User: The target is PET54, a protein from Saccharomyces cerevisiae. Where does this 102-residue minibinder sit on it?

Target: MKASSKAIKLVLDHLKSTGRVLGSVESGNSATISEKTASVNKQQQLQEKKPSVLQYRSYNPYLVKEDFLSILPENLYKKRGQFTNELDFQLMKVRDPKYFQFKDQYYLFFNDYNSLTEYIKLTKHSRINKIRVKMTPLAQPLPTLLTKLQRYSKNLYNAFRSSEQYFEGLNEKVDVSGEFTTNQLRSILDSVEEIENKSVLVWNIPTKLRSHDILNYFWFYNIRSSFKIYWDDEMKRNLRFISFENSHDAYRFKRNYHGLLAKELLTLSEKGDAADYSLEMDDSKILIEHLSE

Starting binder: SDEVRYLLERARFLLFYAQWLIRFAEYLADQGDYETAIELFNEALEILEKALDLLDQARKKAEELGDPSLAEKIRDLMKEAREKLEEAEELIQRAEQMLKER

Predicted structure:
């Protein structure tokens, strides 16, 4: 459980550290010595500030904002439309920036540290799904956090637009210059949420179905972009990103196809020789994750 | 090295898939669909075993390249992945028991 999820997280962290990440730090920021000195001093000052962010570790990928609001004292969460803005937060499901996979944790972004501290006090004896909550202030410095979020946001935005932009952008430097503010965090989180609401991850769509076939077969869903993020030739498993013009179609797509046998999709599409599909991935299920759920 | 990075990337992908399979299988078992849950748990075991093999290859290559710190980190990852594999085997046994009691 935690150990298994921790192992997956550590592999992800190691893959980032061993990959081509040099462009994000050593990029052509060729500022003068004076400009570099000033930039370094500002970076050090920001690295000493702690962001007003709580980390919640959980294997459950289905937690939503209401799960975190409902553990507040009853009178406070019932007034959230008027008063809970002072204790309000933005919830983010933490995902890997390459495969967009859930990393067994959530971030709660507060307006200020006093609000974060108050939330901890009000919830320290609470439970979510019978599990005692342990909300931990994020230890990472603000610049490190913003760099991670900008990397994720850029990769997600590129994937939303096209496969070409996604793959070309994977190794591009992320701009981390300038002031790191709460408004900057909000802007990133709002753009991420908008795209996540319109996007799904799909395991095991038959490889015979190219992006053109996906668009033609699912024409009712207003698909914006569809491409394979990764394919393992030996294991015959793949992960596809599909984005939609609206969130309703993303939800409807998951509702209608999650858990379907992959061979049944081939049969419905009337694609290729029936004997061919029976020899490949016969027992695989199409597994769909909506990014905002 | 490029070889170590490739091996770790494949392992990373397979570990994500195995975790997704386990989560969905646990959901199905909670709904009483133990037969399907066992099928998915067994697929997750196969995927985990392959991921462990790739990690072992990466560890050996890291040692050949003179990077014992990376090799040790990979070994720790392998230990944790083996623990998950054992947990999945226990989940299968539990699901099989529930099937027999129906």
């Amino acid at each position: 459980m935690k150990a298994s999820s921790k192992a997956i997280k550590l592999v992800l962290d190691h893959l980032k550290s061993t990959g081509r990440v040099l462009g994000s730090v050593e990029s052509g920021n060729s500022a003068t010595i004076s400009e570099k000195t000033a930039s370094v001093n500002k970076q050090q000052q920001l690295q000493e500030k702690k962001p007003s962010v709580l980390q919640y570790r959980s294997y459950n990928p289905y937690l939503v904002k209401e799960d975190f609001l409902s553990i507040l004292p009853e009178n406070l969460y019932k007034k959230r439309g008027q008063f809970t803005n002072e204790l309000d937060f933005q919830l983010m499901k933490v995902r890997d920036p390459k495969y967009f996979q859930f990393k067994d944790q959530y971030y709660l972004f507060f307006n200020d540290y006093n609000s974060l501290t108050e939330y901890i006090k009000l919830t320290k004896h609470s439970r979510i799904n019978k599990i005692r909550v342990k909300m931990t202030p994020l230890a990472q410095p603000l610049p490190t956090l913003l760099t991670k979020l900008q990397r994720y946001s850029k990769n997600l935005y590129n994937a939303f637009r096209s496969s070409e932009q996604y793959f070309e952008g994977l190794n591009e430097k992320v701009d981390v210059s300038g002031e790191f503010t709460t408004n900057q965090l909000r802007s990133i989180l709002d753009s991420v949420e908008e795209i996540e609401n319109k996007s799904v991850l799909v395991w095991n769509i038959p490889t015979k179905l190219r992006s053109h076939d996906i668009l033609n077969y699912f024409w009712f869903y207003n698909i914006r972009s569809s491409f394979k993020i990764y394919w393992d030739d030996e294991m015959k498993r793949n992960l596809r990103f599909i984005s939609f013009e609206n969130s309703h179609d993303a939800y409807r797509f998951k509702r209608n196809y999650h858990g379907l046998l992959a061979k049944e999709l081939l049969t419905l599409s009337e694609k290729g020789d029936a004997a061919d599909y029976s020899l490949e991935m016969d027992d695989s299920k199409i597994l769909i994750e909506h990014l905002s759920e | 090295s490029d070889e170590v990075r490739y091996l770790l990337e494949r392992a990373r992908f397979l570990l994500f898939y195995a975790q997704w399979l386990i989560r969905f299988a646990e959901y199905l078992a909670d709904q009483g669909d133990y037969e399907t849950a066992i099928e998915l748990f067994n697929e997750a075991l196969e995927i985990l075993e392959k991921a462990l093999d790739l990690l072992d290859q990466a560890r050996k290559k890291a040692e050949e390249l003179g990077d014992p710190s990376l090799a040790e980190k990979i070994r720790d990852l392998m230990k944790e992945a083996r623990e998950k594999l054992e947990e999945a085997e226990e989940l299968i046994q539990r699901a099989e028991q529930m099937l027999k009691e129906r």

Advisor: It covers a site of strands and loops, with the target's Trp203, Tyr230 and Leu287 among charged residues such as Asp232, Arg237 and Glu289. The binder's first helix lays aromatic side chains across it, and the second adds salt bridges. All structures and binding effects here are computed predictions, not laboratory measurements.

User: If Arg12Tyr and Arg102Lys are made, is the mutant a stronger or weaker binder?

Advisor: Weaker, by prediction, so the start remains the running best. The binder's Arg12 pairs with the target's Asp96. Tyrosine gives up that salt bridge, keeps touching the target's Tyr99 and reaches its Ile8 and Leu12, apparently a poor trade. Binder position 102 makes no lasting contact either way.

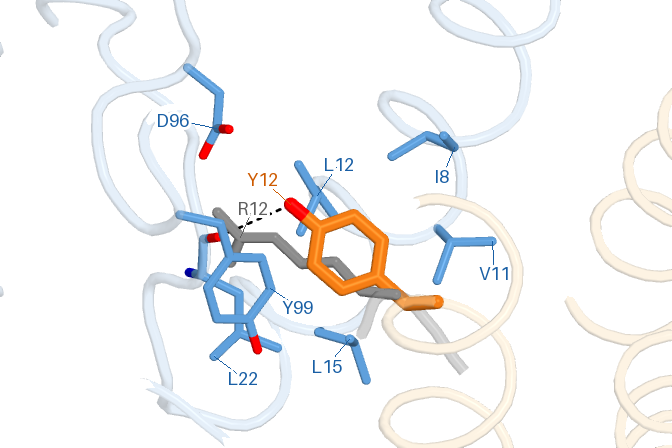
Arg12Tyr, with the old side chain gray, the new one orange, and target residues including Ile8, Leu12, Asp96 and Tyr99 blue. Here and below, any dashes link polar atoms that lie close in one sampled model; a bond that most other predictions lack is treated as absent in the text.

User: How would Arg10His, Leu15Ile and Lys73Leu change the interaction?

Advisor: They are predicted to weaken it greatly, and are dropped. The mutant cannot be placed reliably, so its contacts are unknown. Of the replaced residues, only Arg10 engages the target, pairing with its Asp232 and Glu234. A shorter, mostly neutral histidine probably cannot do that, though the other changes may contribute.

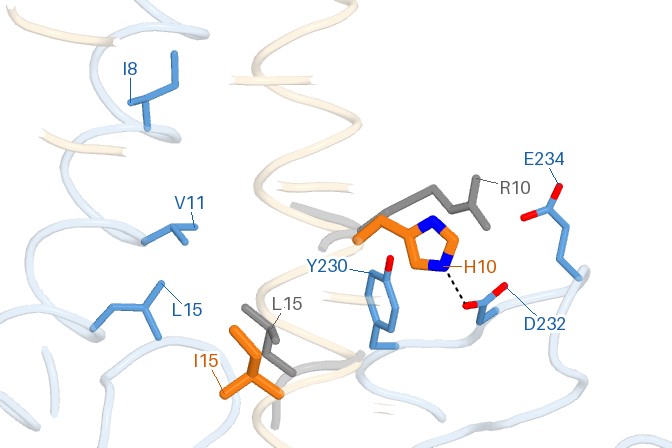
Arg10His and Leu15Ile, with target residues including Tyr230, Asp232 and Glu234.

User: What verdict would you give Phe16Met, Trp20Phe and Arg102Lys?

Advisor: Favourable; predicted binding goes up, and this becomes the running best. In a shifted pose, the binder's Met16 stays against the target's Tyr99 and Gln101 but leaves its Asp96. The binder's Phe20 keeps the target's Trp203 and Leu287, losing its His258 and the hydrogen bond to its Glu289. Flexible methionine may fit better than a rigid ring, but this mutant alone cannot assign credit.

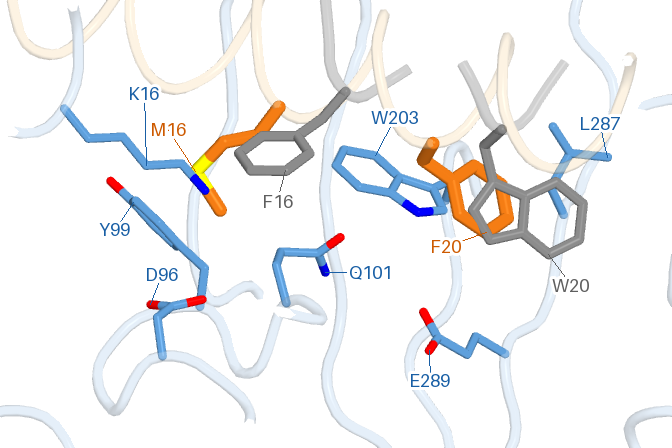
Trp20Phe and Phe16Met, with target residues including Tyr99, Gln101, Trp203 and Leu287.

User: Would a mutant with Met16Phe, Tyr17Phe and Phe20Trp be preferred over the running best?

Advisor: No, the running best is predicted to bind far better. Binder positions 16 and 20 regain their starting residues and much the same contacts. Position 17 still lies against the target's Trp203 and Arg237, but without a hydroxyl it loses the hydrogen bond to the target's Asn204. Both that loss and the removal of methionine may matter.

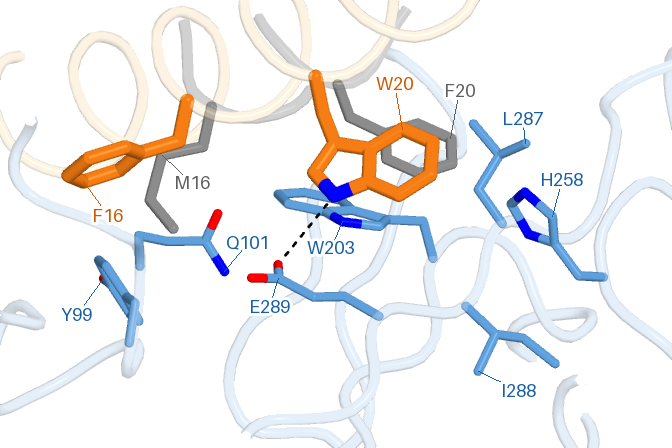
Phe20Trp and Met16Phe, with the old binder laid onto the new pose and target residues including Tyr99, Trp203 and Glu289.

User: Does Tyr27Trp reduce how well the binder holds onto the target?

Advisor: No, the modelled hold is about the same, and the binder keeps Tyr27. Either ring rests on the target's Tyr62. As the pose moves, the binder's N-terminal end gains the target's Ala3 and Ser4, while the binder's Glu9 loses its polar links to the target's Lys98 and Tyr99. These effects may cancel.

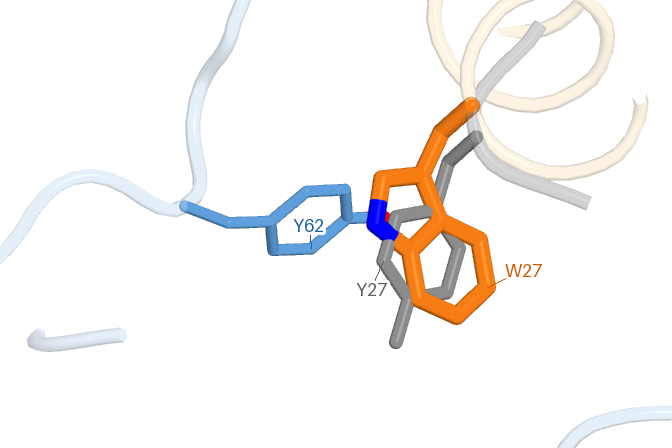
Tyr27Trp, with the target's Tyr62.

User: What does Ala81Phe do to the binder's affinity?

Advisor: It raises the predicted affinity and joins the running best. Alanine here, on the third helix, has no stable contact, whereas phenylalanine reaches the target's Val11 and Leu15. Covering those hydrophobic side chains plausibly helps, as may a shift that brings the binder's N-terminal end against the target's Ala3 and Ser4.

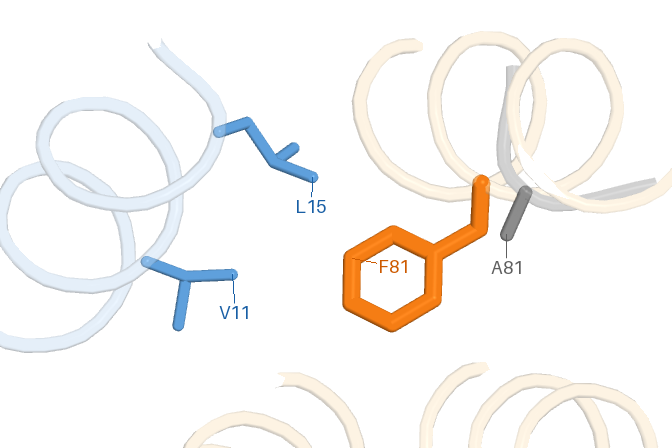
Ala81Phe, with the target's Val11 and Leu15.

User: With Phe20Trp, Ile47Tyr and Phe81Ala, would you call the binder stronger or weaker?

Advisor: Much weaker in the prediction, so none is kept. The binder's Trp20 packs broadly and hydrogen-bonds to the target's Gln101. Binder position 47 goes from grazing the target's Met235 to resting on it and hydrogen-bonding to the target's Arg237, while position 81 loses its hydrophobic contacts. The bulky tyrosine may push the binder into a poorer pose despite the added contacts.

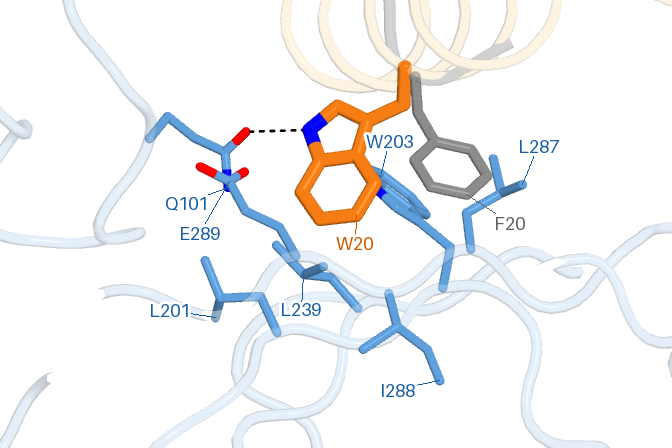
Phe20Trp, with the old binder laid onto the new pose and target residues including Gln101, Trp203 and Leu239.

User: How would Phe20Trp alone change the interaction?

Advisor: It likely wouldn't change predicted binding, so the running best stands. Both rings touch the target's Trp203, Leu287 and Glu289, and tryptophan adds a hydrogen bond to that glutamate. Elsewhere, the binder's Glu9 and Arg12 lose their salt bridges, perhaps offsetting the gain.

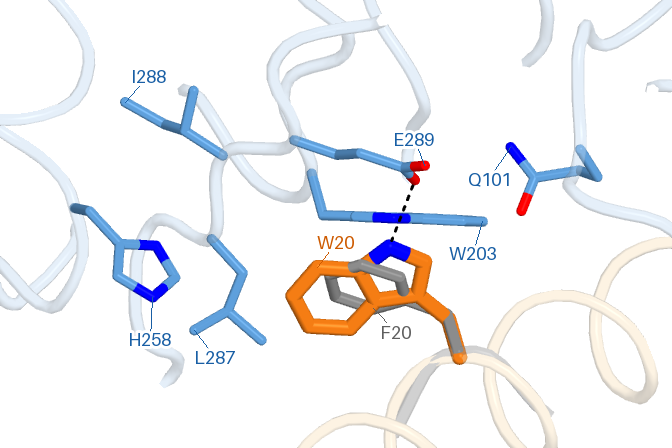
Phe20Trp, with target residues including Trp203, Leu287 and Glu289.

User: What is your verdict on Phe20Trp, Leu28Glu and Phe81Ala?

Advisor: Unfavourable; computed binding falls sharply, and the mutant is discarded. Tryptophan again bonds to the target's Glu289, while the binder's position 81 and N-terminal end lose contacts. Binder position 28 has no steady partner on the target before or after. Replacing leucine with a charge might disturb the binder's own helix packing, but the contacts do not establish that.

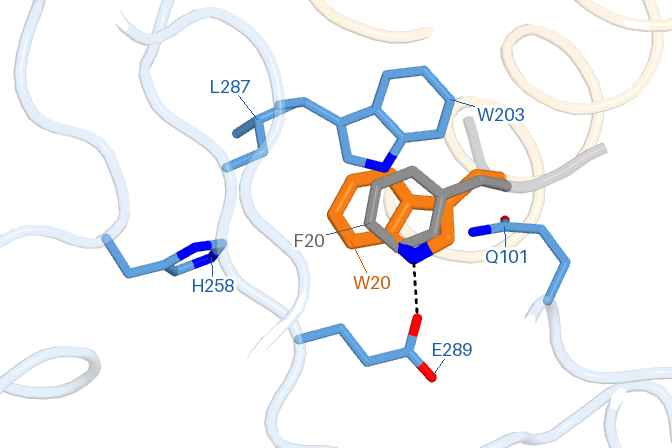
Phe20Trp, with target residues including Trp203, His258 and Glu289.

User: Would Met16Tyr with Phe20Trp be preferred over the running best?

Advisor: No, the running best is expected to bind better and stays. Tyrosine leaves methionine's place on the target's Tyr99, reaching its Trp203 and hydrogen-bonding to its Glu289. Binder position 20 meanwhile loses the target's Trp203 and Leu287. Since Phe20Trp alone is neutral, the tyrosine is the likely cause, seemingly displacing its neighbour.

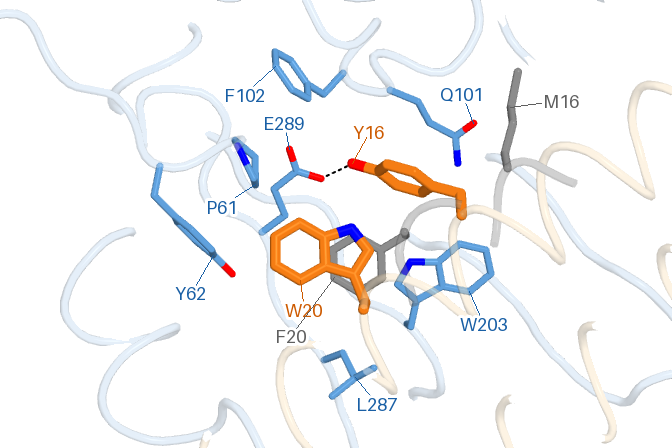
Met16Tyr and Phe20Trp, with target residues including Tyr62, Gln101, Trp203 and Glu289.

User: Do Glu9Asp and Phe20Trp loosen the binder's hold?

Advisor: No, the predicted hold becomes slightly firmer, making this the running best. Tryptophan adds its hydrogen bond to the target's Glu289. The shorter aspartate gives up the target's Lys98 and Tyr99 and only brushes its Tyr230, and the pose shifts. The contacts do not readily explain this small gain.

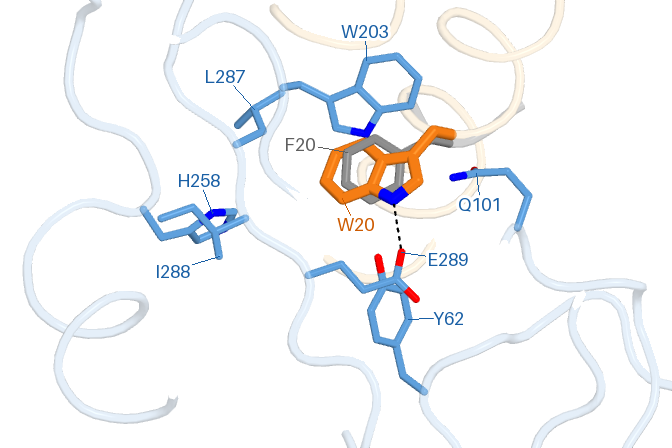
Phe20Trp, with target residues including Tyr62, Trp203, Leu287 and Glu289.

User: What do Asp9Glu, Phe81Ala and Lys102Arg do to affinity?

Advisor: Nothing meaningful; predicted affinity holds steady, and the running best is unchanged. Binder position 9 only skims the target with either acid, and position 102 stays free. The binder's Phe81 already lacks stable contact in the running best, so alanine loses little. This mutant differs from the start only by Phe16Met, which points to that change as the main gain.

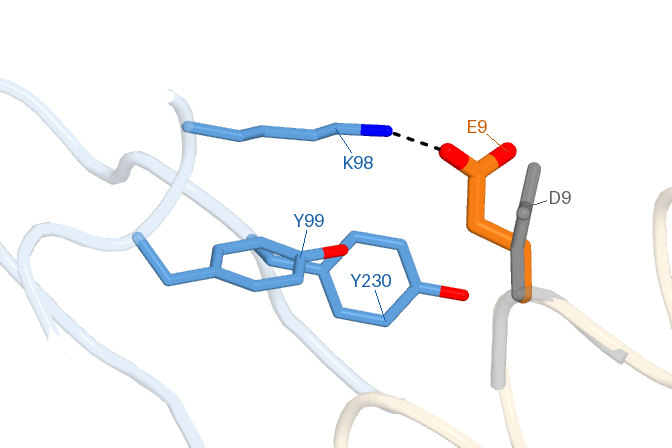
Asp9Glu, with the old binder laid onto the new pose and the target's Lys98, Tyr99 and Tyr230.

User: If Asp9Glu, Glu43Asp and Phe81Ala are made, is the binder stronger or weaker?

Advisor: Far weaker, as modelled, so they are not carried forward. The binder's Glu43 forms a salt bridge with the target's Arg237, which aspartate, one carbon shorter, does not make. The binder's Glu9 settles on the target's Tyr230, and position 81 remains unengaged. Those two changes are tolerated in the previous mutant, so the lost bridge is the likely cause.

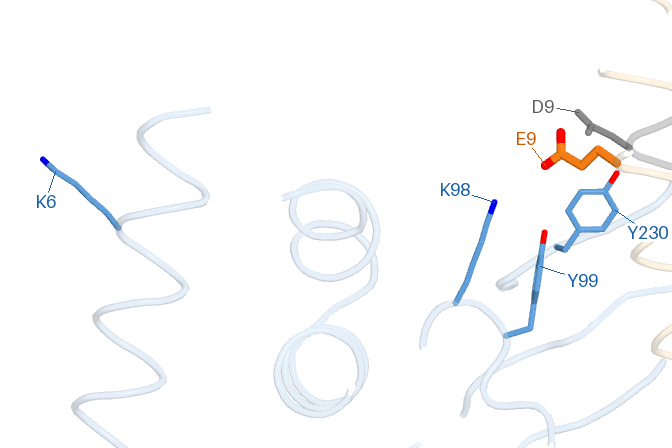
Asp9Glu, with the target's Lys6, Lys98, Tyr99 and Tyr230.

User: How would Phe81Ala alone change the interaction?

Advisor: It is predicted to make little difference, so phenylalanine stays. Neither residue holds a steady contact here, and a shift in pose trades contacts elsewhere. The earlier benefit of the ring seems to depend on a pose that lets it reach the target's Val11 and Leu15.

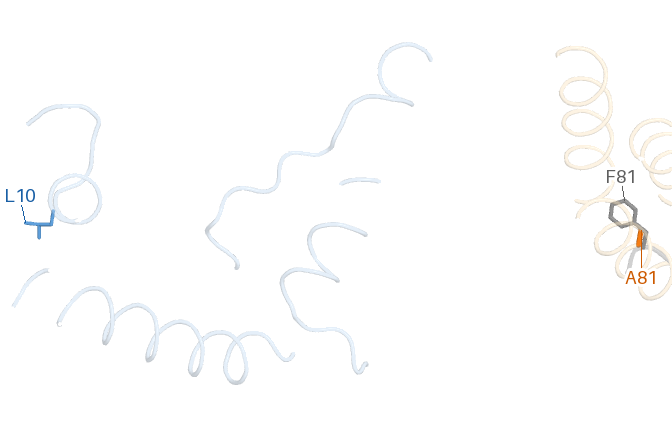
Phe81Ala, with the target's Leu10.

User: Which design is best overall?

Advisor: The one carrying Glu9Asp, Phe16Met, Ala81Phe and Arg102Lys. It is predicted to bind far better than the start, with a confidently modelled interface.

Its sequence: SDEVRYLLDRARFLLMYAQWLIRFAEYLADQGDYETAIELFNEALEILEKALDLLDQARKKAEELGDPSLAEKIRDLMKEFREKLEEAEELIQRAEQMLKEK

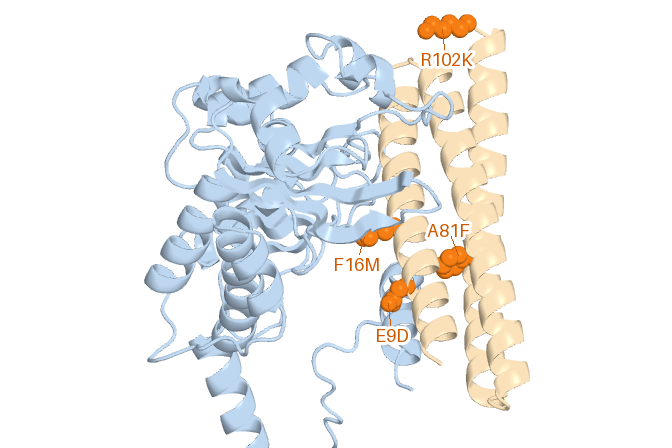
The whole final complex, with the target pale blue, the binder pale orange and side chains that differ from the start as orange spheres.

User: What does this target want from a binder?

Advisor: The predictions favour an aromatic helix face, with the binder's Phe13, Tyr17 and Trp20 gathered around the target's Trp203. Position 13 packs widely but is never varied, the hydroxyl at 17 is probably worth keeping, and 20 accepts phenylalanine or tryptophan. At binder position 16, against the target's Tyr99 and Gln101, methionine does better than either ring tried.

Around that core, they favour charged side chains with enough reach: arginine at binder position 10 for the target's Asp232 and Glu234, and glutamate at 43 for its Arg237. Binder positions 9, 27 and 102 tolerate the similar residues tried, and phenylalanine at 81 helps only in some poses.

They argue against shortening the binder's Glu43, replacing its Arg10 or Arg12, adding bulk at 47 or putting a charge at 28, though each warning is inferred from mutants with several changes.